# Substitutions in a nanobody against nucleoside 2-deoxyribosyltransferase

The target, nucleoside 2-deoxyribosyltransferase: MPIFYPPQKIQLSQNQKTIFLAGSIDMGNAIDWQQEIIDSFKENQSLYFLNPRRKDWDSSWEQTIENTHFNEQVIWELDALEMADLIVFYFAPTSQAPISLLELGLFARNKNVIVCCPTGYWRKGNVDIVCQRFGVQQVESLEELIKEIQNTFS

The starting nanobody, numbered sequentially along its chain: QVQLVESGGGLVQAGGSLRLSCAVSGRTFSTYVSGWFRQAPGKEREFVAGINWSGIATYVADSAKGRFTISRDNAKNSVYLQMDSLKPEDTALYYCAARPQTGLVQFADVNANPYWGQGTQVTVSS

Predicted structure:
Amino acid sequence: MPIFYPPQKIQLSQNQKTIFLAGSIDMGNAIDWQQEIIDSFKENQSLYFLNPRRKDWDSSWEQTIENTHFNEQVIWELDALEMADLIVFYFAPTSQAPISLLELGLFARNKNVIVCCPTGYWRKGNVDIVCQRFGVQQVESLEELIKEIQNTFS
Amino acid sequence: QVQLVESGGGLVQAGGSLRLSCAVSGRTFSTYVSGWFRQAPGKEREFVAGINWSGIATYVADSAKGRFTISRDNAKNSVYLQMDSLKPEDTALYYCAARPQTGLVQFADVNANPYWGQGTQVTVSS
Repeated sequence: MPIFYPPQKIQLSQNQKTIFLAGSIDMGNAIDWQQEIIDSFKENQSLYFLNPRRKDWDSSWEQTIENTHFNEQVIWELDALEMADLIVFYFAPTSQAPISLLELGLFARNKNVIVCCPTGYWRKGNVDIVCQRFGVQQVESLEELIKEIQNTFS
Repeated sequence: QVQLVESGGGLVQAGGSLRLSCAVSGRTFSTYVSGWFRQAPGKEREFVAGINWSGIATYVADSAKGRFTISRDNAKNSVYLQMDSLKPEDTALYYCAARPQTGLVQFADVNANPYWGQGTQVTVSS
């Protein structure tokens, strides 16, 4: 199963479906939610993952438009979100995830989106209200998220 | 105003290769989704391949998968279609198309594109 990481080229055909894994980057919990989703679909050869988390991220990069590595990452993420067949959001309760909130606002109305925002997330009220207003499907656990991904592509 | 001019068509034997070029004039090419459609005699125009404005993402028709490669060079305002392993059923008039701002999947809808070239003929003999 192919996984695209920034800054890799994203080369797809019409029979390949893509899932962008948006959400908390603060991995203070023991569970890697992105990997759990990916592992659940390892036997599916028609599903491709767009994973914005790269191993070689350098936290010393200035987060400005002028930093070529940061700029490249952000452009990749926006291009991947625009082409994805499904965007899934996971808002870990221990995270703030401000960029994921921005991305939800940009794509909730015009993309196929599923949101998992468990109890305890600091802005769950905002997320819930936005999702209800714009008809975004919500689930309450990673297990439910995996199930809804299966339903979307079956 | 955007103008597109295709080149590189011709006659080729089955199994051969051709490279199509699309020269794009206009001030906003680097913000356009671009790509290729084709139309065989008596058939509807159909999507072949598209490439987003940055060149990071491409989207190809199933009939072209593994055989055709799309690329772009924003410094030269050009889009390219490398066609390998050509088959007689690839015979068609190939059009370059472009649209501003919108996503790559939407580009594949023929009716979503305001700018078209005049086409370049590709003929694949058996």

The structures here are computed rather than measured, so every effect on binding should be read as a prediction.

## 1. V105R

With V105R in CDR3, the nanobody is predicted to bind more tightly than the starting design, the first reference. Valine only grazes the target's M83. Arginine lies against that methionine, hydrogen-bonds to its backbone and to the target's T18, and forms a salt bridge with the target's D85. The binder's D62 and L104 also gain hydrogen bonds, to the target's S13 and E82 respectively. A long side chain with a positive tip seems to suit a site where a nonpolar residue lies near an acid. This mutant becomes the reference.

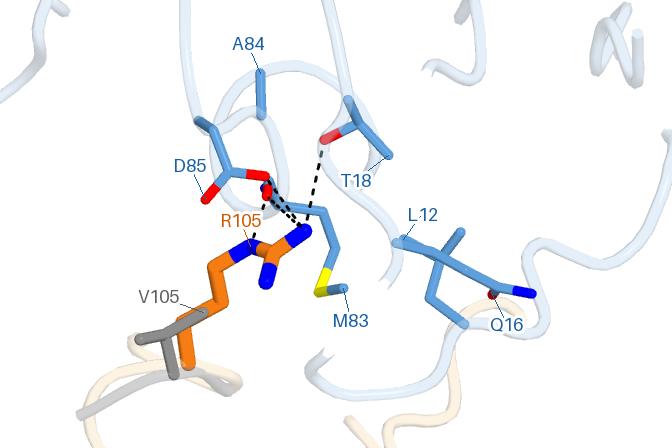
V105R near the target's T18, M83 and D85, with the old side chain in gray, the new one in orange and target residues in blue. Each close-up shows one of several predicted models, with close polar atoms joined by dashes; the text follows the consensus of the predictions, so the two can differ.

## 2. L104Y

L104Y, at the neighboring CDR3 position, gives weaker predicted binding. Tyrosine keeps leucine's contact with the target's M83, but the backbone hydrogen bond to the target's E82 disappears, as does the bond from the binder's R105 to the M83 backbone. The larger, rigid ring may be hard to accommodate without displacing the loop. Leucine stays.

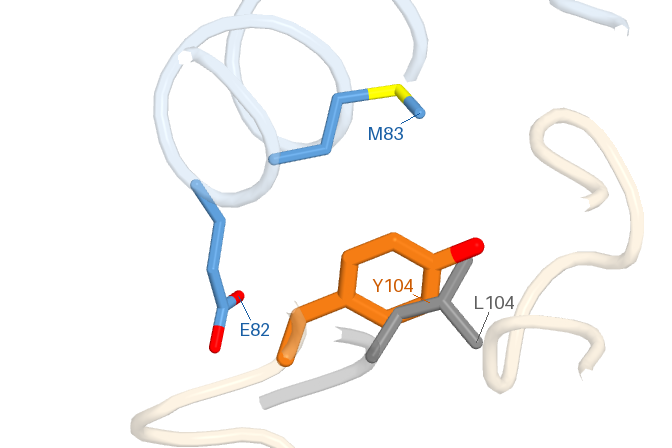
L104Y beside the target's E82 and M83.

## 3. R105G

The R105G mutant is much less likely to bind, by the model. Glycine makes no lasting contact with the target, giving up the salt bridge to D85, the hydrogen bonds and the nonpolar contact with M83. Farther away, the binder's W53 loses touch with the target's I75. The missing side chain is the likeliest cause, though glycine may also loosen CDR3.

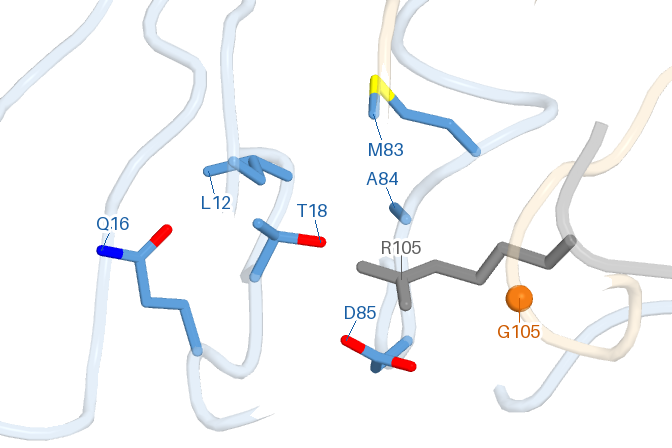
R105G with the target's T18, M83 and D85.

## 4. N52L

When CDR2 takes the substitution N52L, the modelled interface deteriorates. Asparagine hydrogen-bonds to the target's D79, as do the binder's adjacent W53 and S54. Leucine is similar in size and still touches D79, but its side chain cannot donate a hydrogen bond. Covering a carboxylate with hydrocarbon while removing one of its partners probably accounts for the loss.

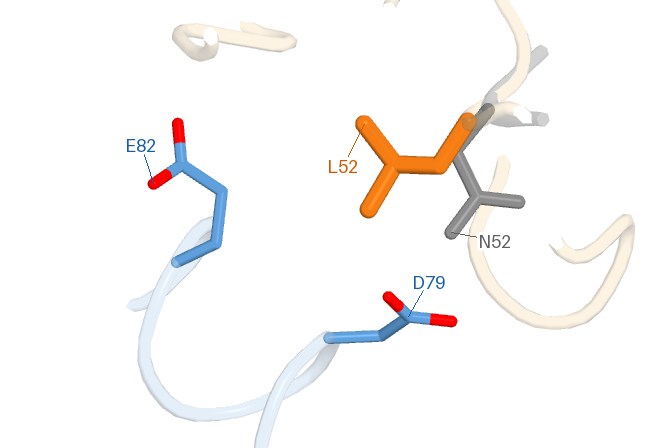
N52L next to the target's D79 and E82.

## 5. T58K

T58K, also in CDR2, makes a far poorer predicted binder. In the reference, the backbone of T58 hydrogen-bonds to the backbone of the target's I10 and L12, pairing the chains as in a β-sheet. The mutant cannot be placed reliably on the target, so there are no new contacts to explain the result. One possibility is that β-branched threonine supports the extended conformation better than lysine does.

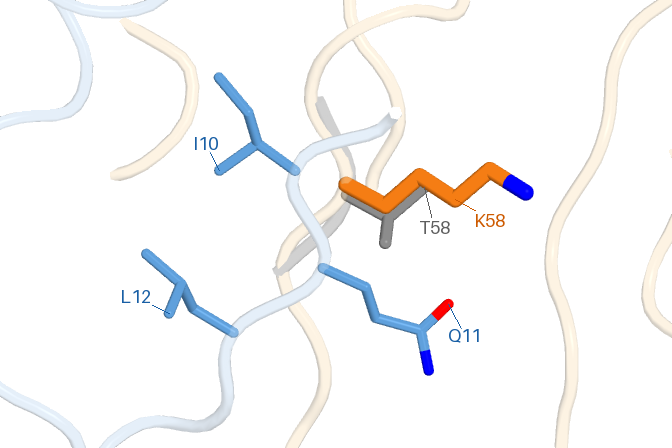
T58K alongside the target's I10, Q11 and L12.

## 6. R105I

The nanobody carrying R105I is predicted to bind more weakly. Like the original valine, isoleucine only brushes the target's M83, and it cannot reproduce arginine's hydrogen bonds or its salt bridge with the target's D85. Hydrophobic bulk appears to be a poor replacement for reach and charge. The reference still carries V105R alone.

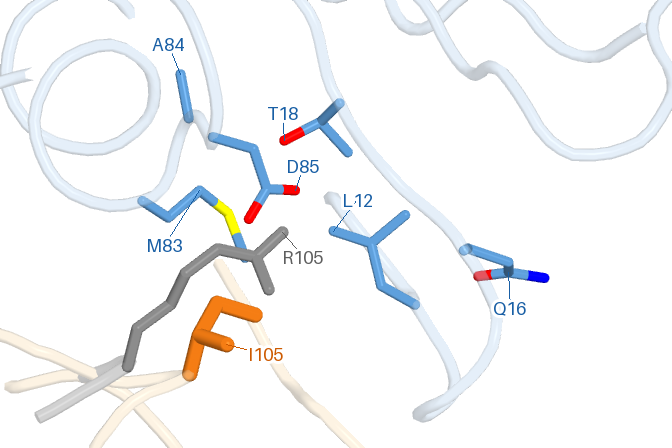
R105I near the target's T18, M83 and D85.

## 7. A57V

Predicted binding is much stronger with A57V in CDR2. The reference's alanine makes only glancing contact with the target's I10, whereas valine nestles against I10, D79 and M83. The added methyl groups probably fill a space between the target's strand and helix, and β-branching may favor the backbone pairing on either side. The gain comes even though the binder's L104 loses its backbone hydrogen bond to the target's E82. The reference now carries both V105R and A57V.

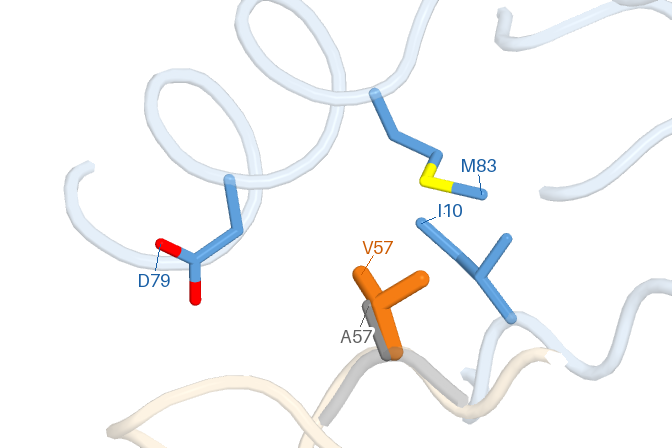
A57V among the target's I10, D79 and M83.

## 8. Y59K

With Y59K in CDR2, the modelled interface deteriorates sharply. Tyrosine spans the target's L12, S13, Q14 and M83; lysine keeps the contacts along L12 to Q14 but loses the methionine. In CDR3, the binder's L104 and R105 also let go of M83. New contacts, including the binder's Q101 with the target's E82 and the binder's F107 with M83, do not compensate. The aromatic ring seems to help organize the packing around this methionine.

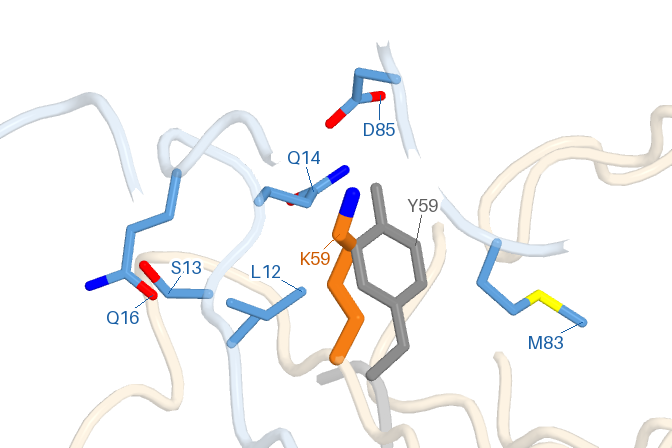
Y59K with the target's L12, S13, Q14 and M83.

## 9. R105K

R105K leaves predicted binding about the same. Lysine retains both the contact with the target's M83 and the salt bridge to its D85, although arginine's hydrogen bond to the M83 backbone is gone. That bond therefore looks dispensable, and the useful features appear to be the shared ones: a long aliphatic stem and a positive end. The reference keeps arginine.

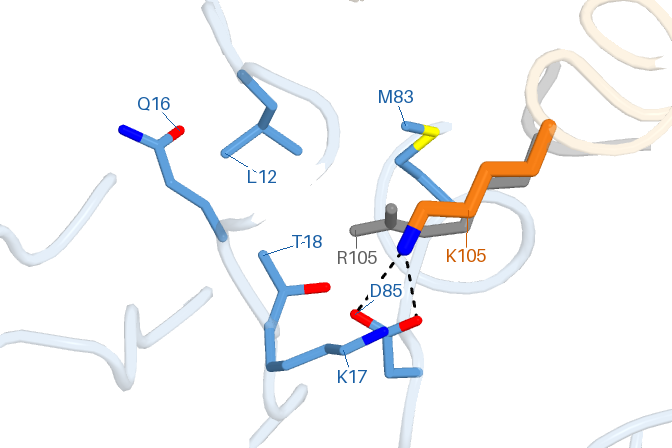
R105K near the target's M83 and D85.

## 10. D109N

The D109N mutant, altered farther along CDR3, is about as likely to bind as the reference, by the model. Neither aspartate nor asparagine makes a persistent contact with the target. Removing a negative charge away from the interface seems to matter little here, and the substitution is not carried forward.

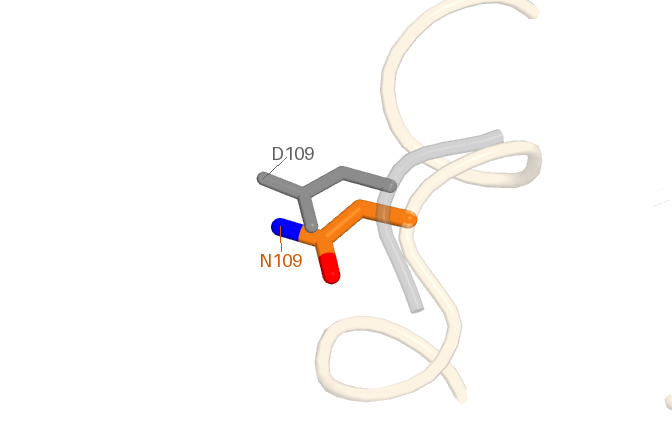
D109N, with no target residue close enough to be drawn.

## 11. N52K

The mutant with N52K is predicted to bind far more weakly. Lysine forms a salt bridge with the target's E82, but it only rests against the target's D79, where asparagine makes a hydrogen bond. The binder's W53 also loses its bond to D79 and its contact with the target's I75. As with leucine, the replacement fails to preserve the polar arrangement around D79, and a new charge pair evidently does not make up for that.

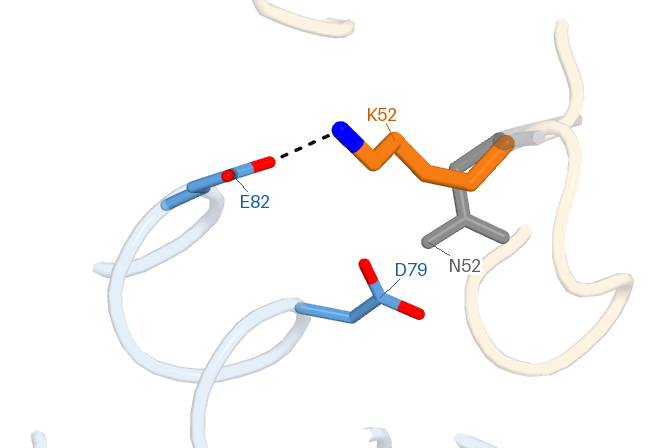
N52K beside the target's D79 and E82.

## 12. S54R

S54R in CDR2 yields a much poorer predicted binder. Serine's hydrogen bond to the target's D79 gives way to a salt bridge, and arginine also lies against the target's I75. However, the binder's W53 loses both of those partners, and the binder's I56 comes away from the target's I10. Arginine probably crowds its neighbors out of position, so an interaction that looks attractive in isolation costs more than it supplies.

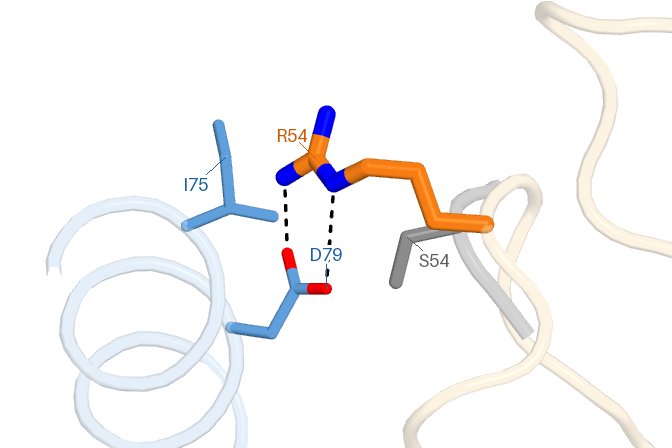
S54R near the target's I75 and D79.

## 13. Y59F

With Y59F, the modelled interface is essentially unchanged. Phenylalanine covers the same target residues as tyrosine: L12, S13, Q14 and M83. Set beside the lysine mutant, this suggests that the ring does the work and the hydroxyl adds little. Tyrosine remains in the reference.

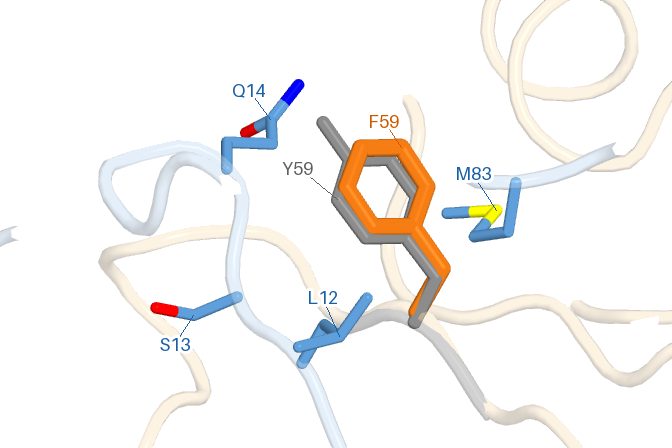
Y59F against the target's L12, S13, Q14 and M83.

## 14. R105L

R105L makes the nanobody far less likely to bind, by the model. No dependable bound arrangement emerges, so leucine's contacts are unknown. It cannot supply arginine's salt bridge to the target's D85, which fits the weaker predictions for the other uncharged residues here. The contacts do not explain why its setback is larger than that of isoleucine, which was tested before A57V was added.

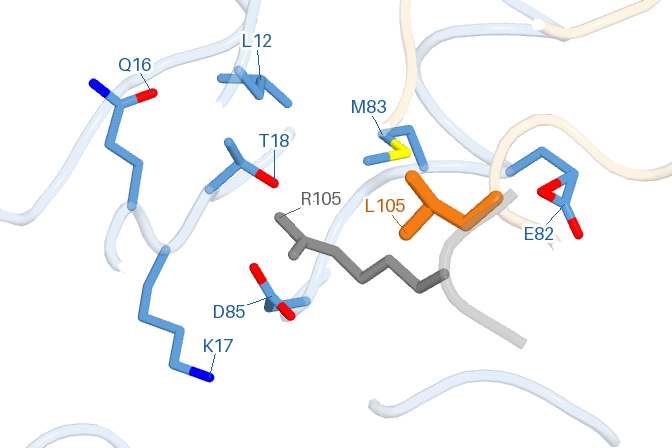
R105L laid onto the reference's pose, near the target's T18, M83 and D85.

## 15. L104G

Predicted binding is much weaker after L104G. Leucine sits against the target's M83, while glycine scarcely reaches it, and the nanobody shifts on the target. In CDR2, W53 and I56 lose contact with the target's I75, and W53 no longer hydrogen-bonds to the target's D79. Taken with the tyrosine mutant, this suggests that a medium-sized aliphatic side chain here helps seat the whole binder.

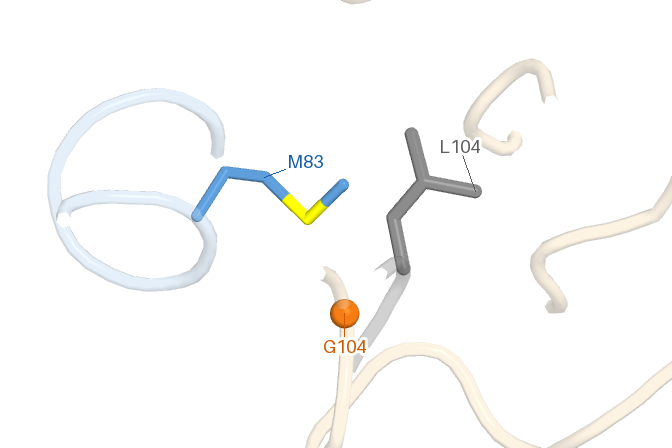
L104G beside the target's M83.

## The final design

The best design carries A57V and V105R. It is predicted to bind far more tightly than the starting nanobody, and its interface is modelled with confidence.

Its sequence: QVQLVESGGGLVQAGGSLRLSCAVSGRTFSTYVSGWFRQAPGKEREFVAGINWSGIVTYVADSAKGRFTISRDNAKNSVYLQMDSLKPEDTALYYCAARPQTGLRQFADVNANPYWGQGTQVTVSS

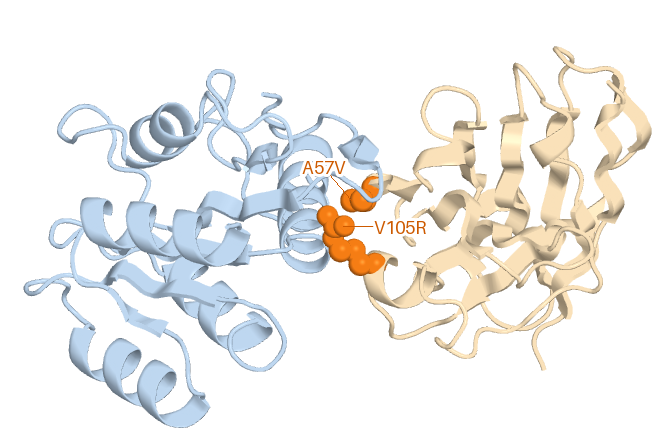
The final complex, with the target in pale blue, the binder in pale orange and the side chains that differ from the start as orange spheres.

## What the target wants from a binder

The predictions favor a binder that pairs its backbone with the target's I10, L12 and Q14, here through I56, T58 and framework V60. The binder's F47, D62 and K65 add contacts along the target's S13 to N15. Threonine is worth keeping at binder position 58, where lysine is poorly tolerated.

Around the target's M83, the predictions favor close nonpolar packing from the binder: valine at 57, an aromatic ring at 59, and leucine rather than glycine or tyrosine at 104. Position 105 calls for arginine or lysine, long enough to lie along M83 and pair with the target's D85. The uncharged residues tried there all fare worse.

At the target's D79, the preference is for neutral hydrogen-bond donors: the binder's compact N52 and S54, with W53 between them also covering the target's I75. Leucine at 52 and long cationic side chains at 52 or 54 are best avoided. On this surface, a new salt bridge is predicted to help only where the surrounding contacts survive.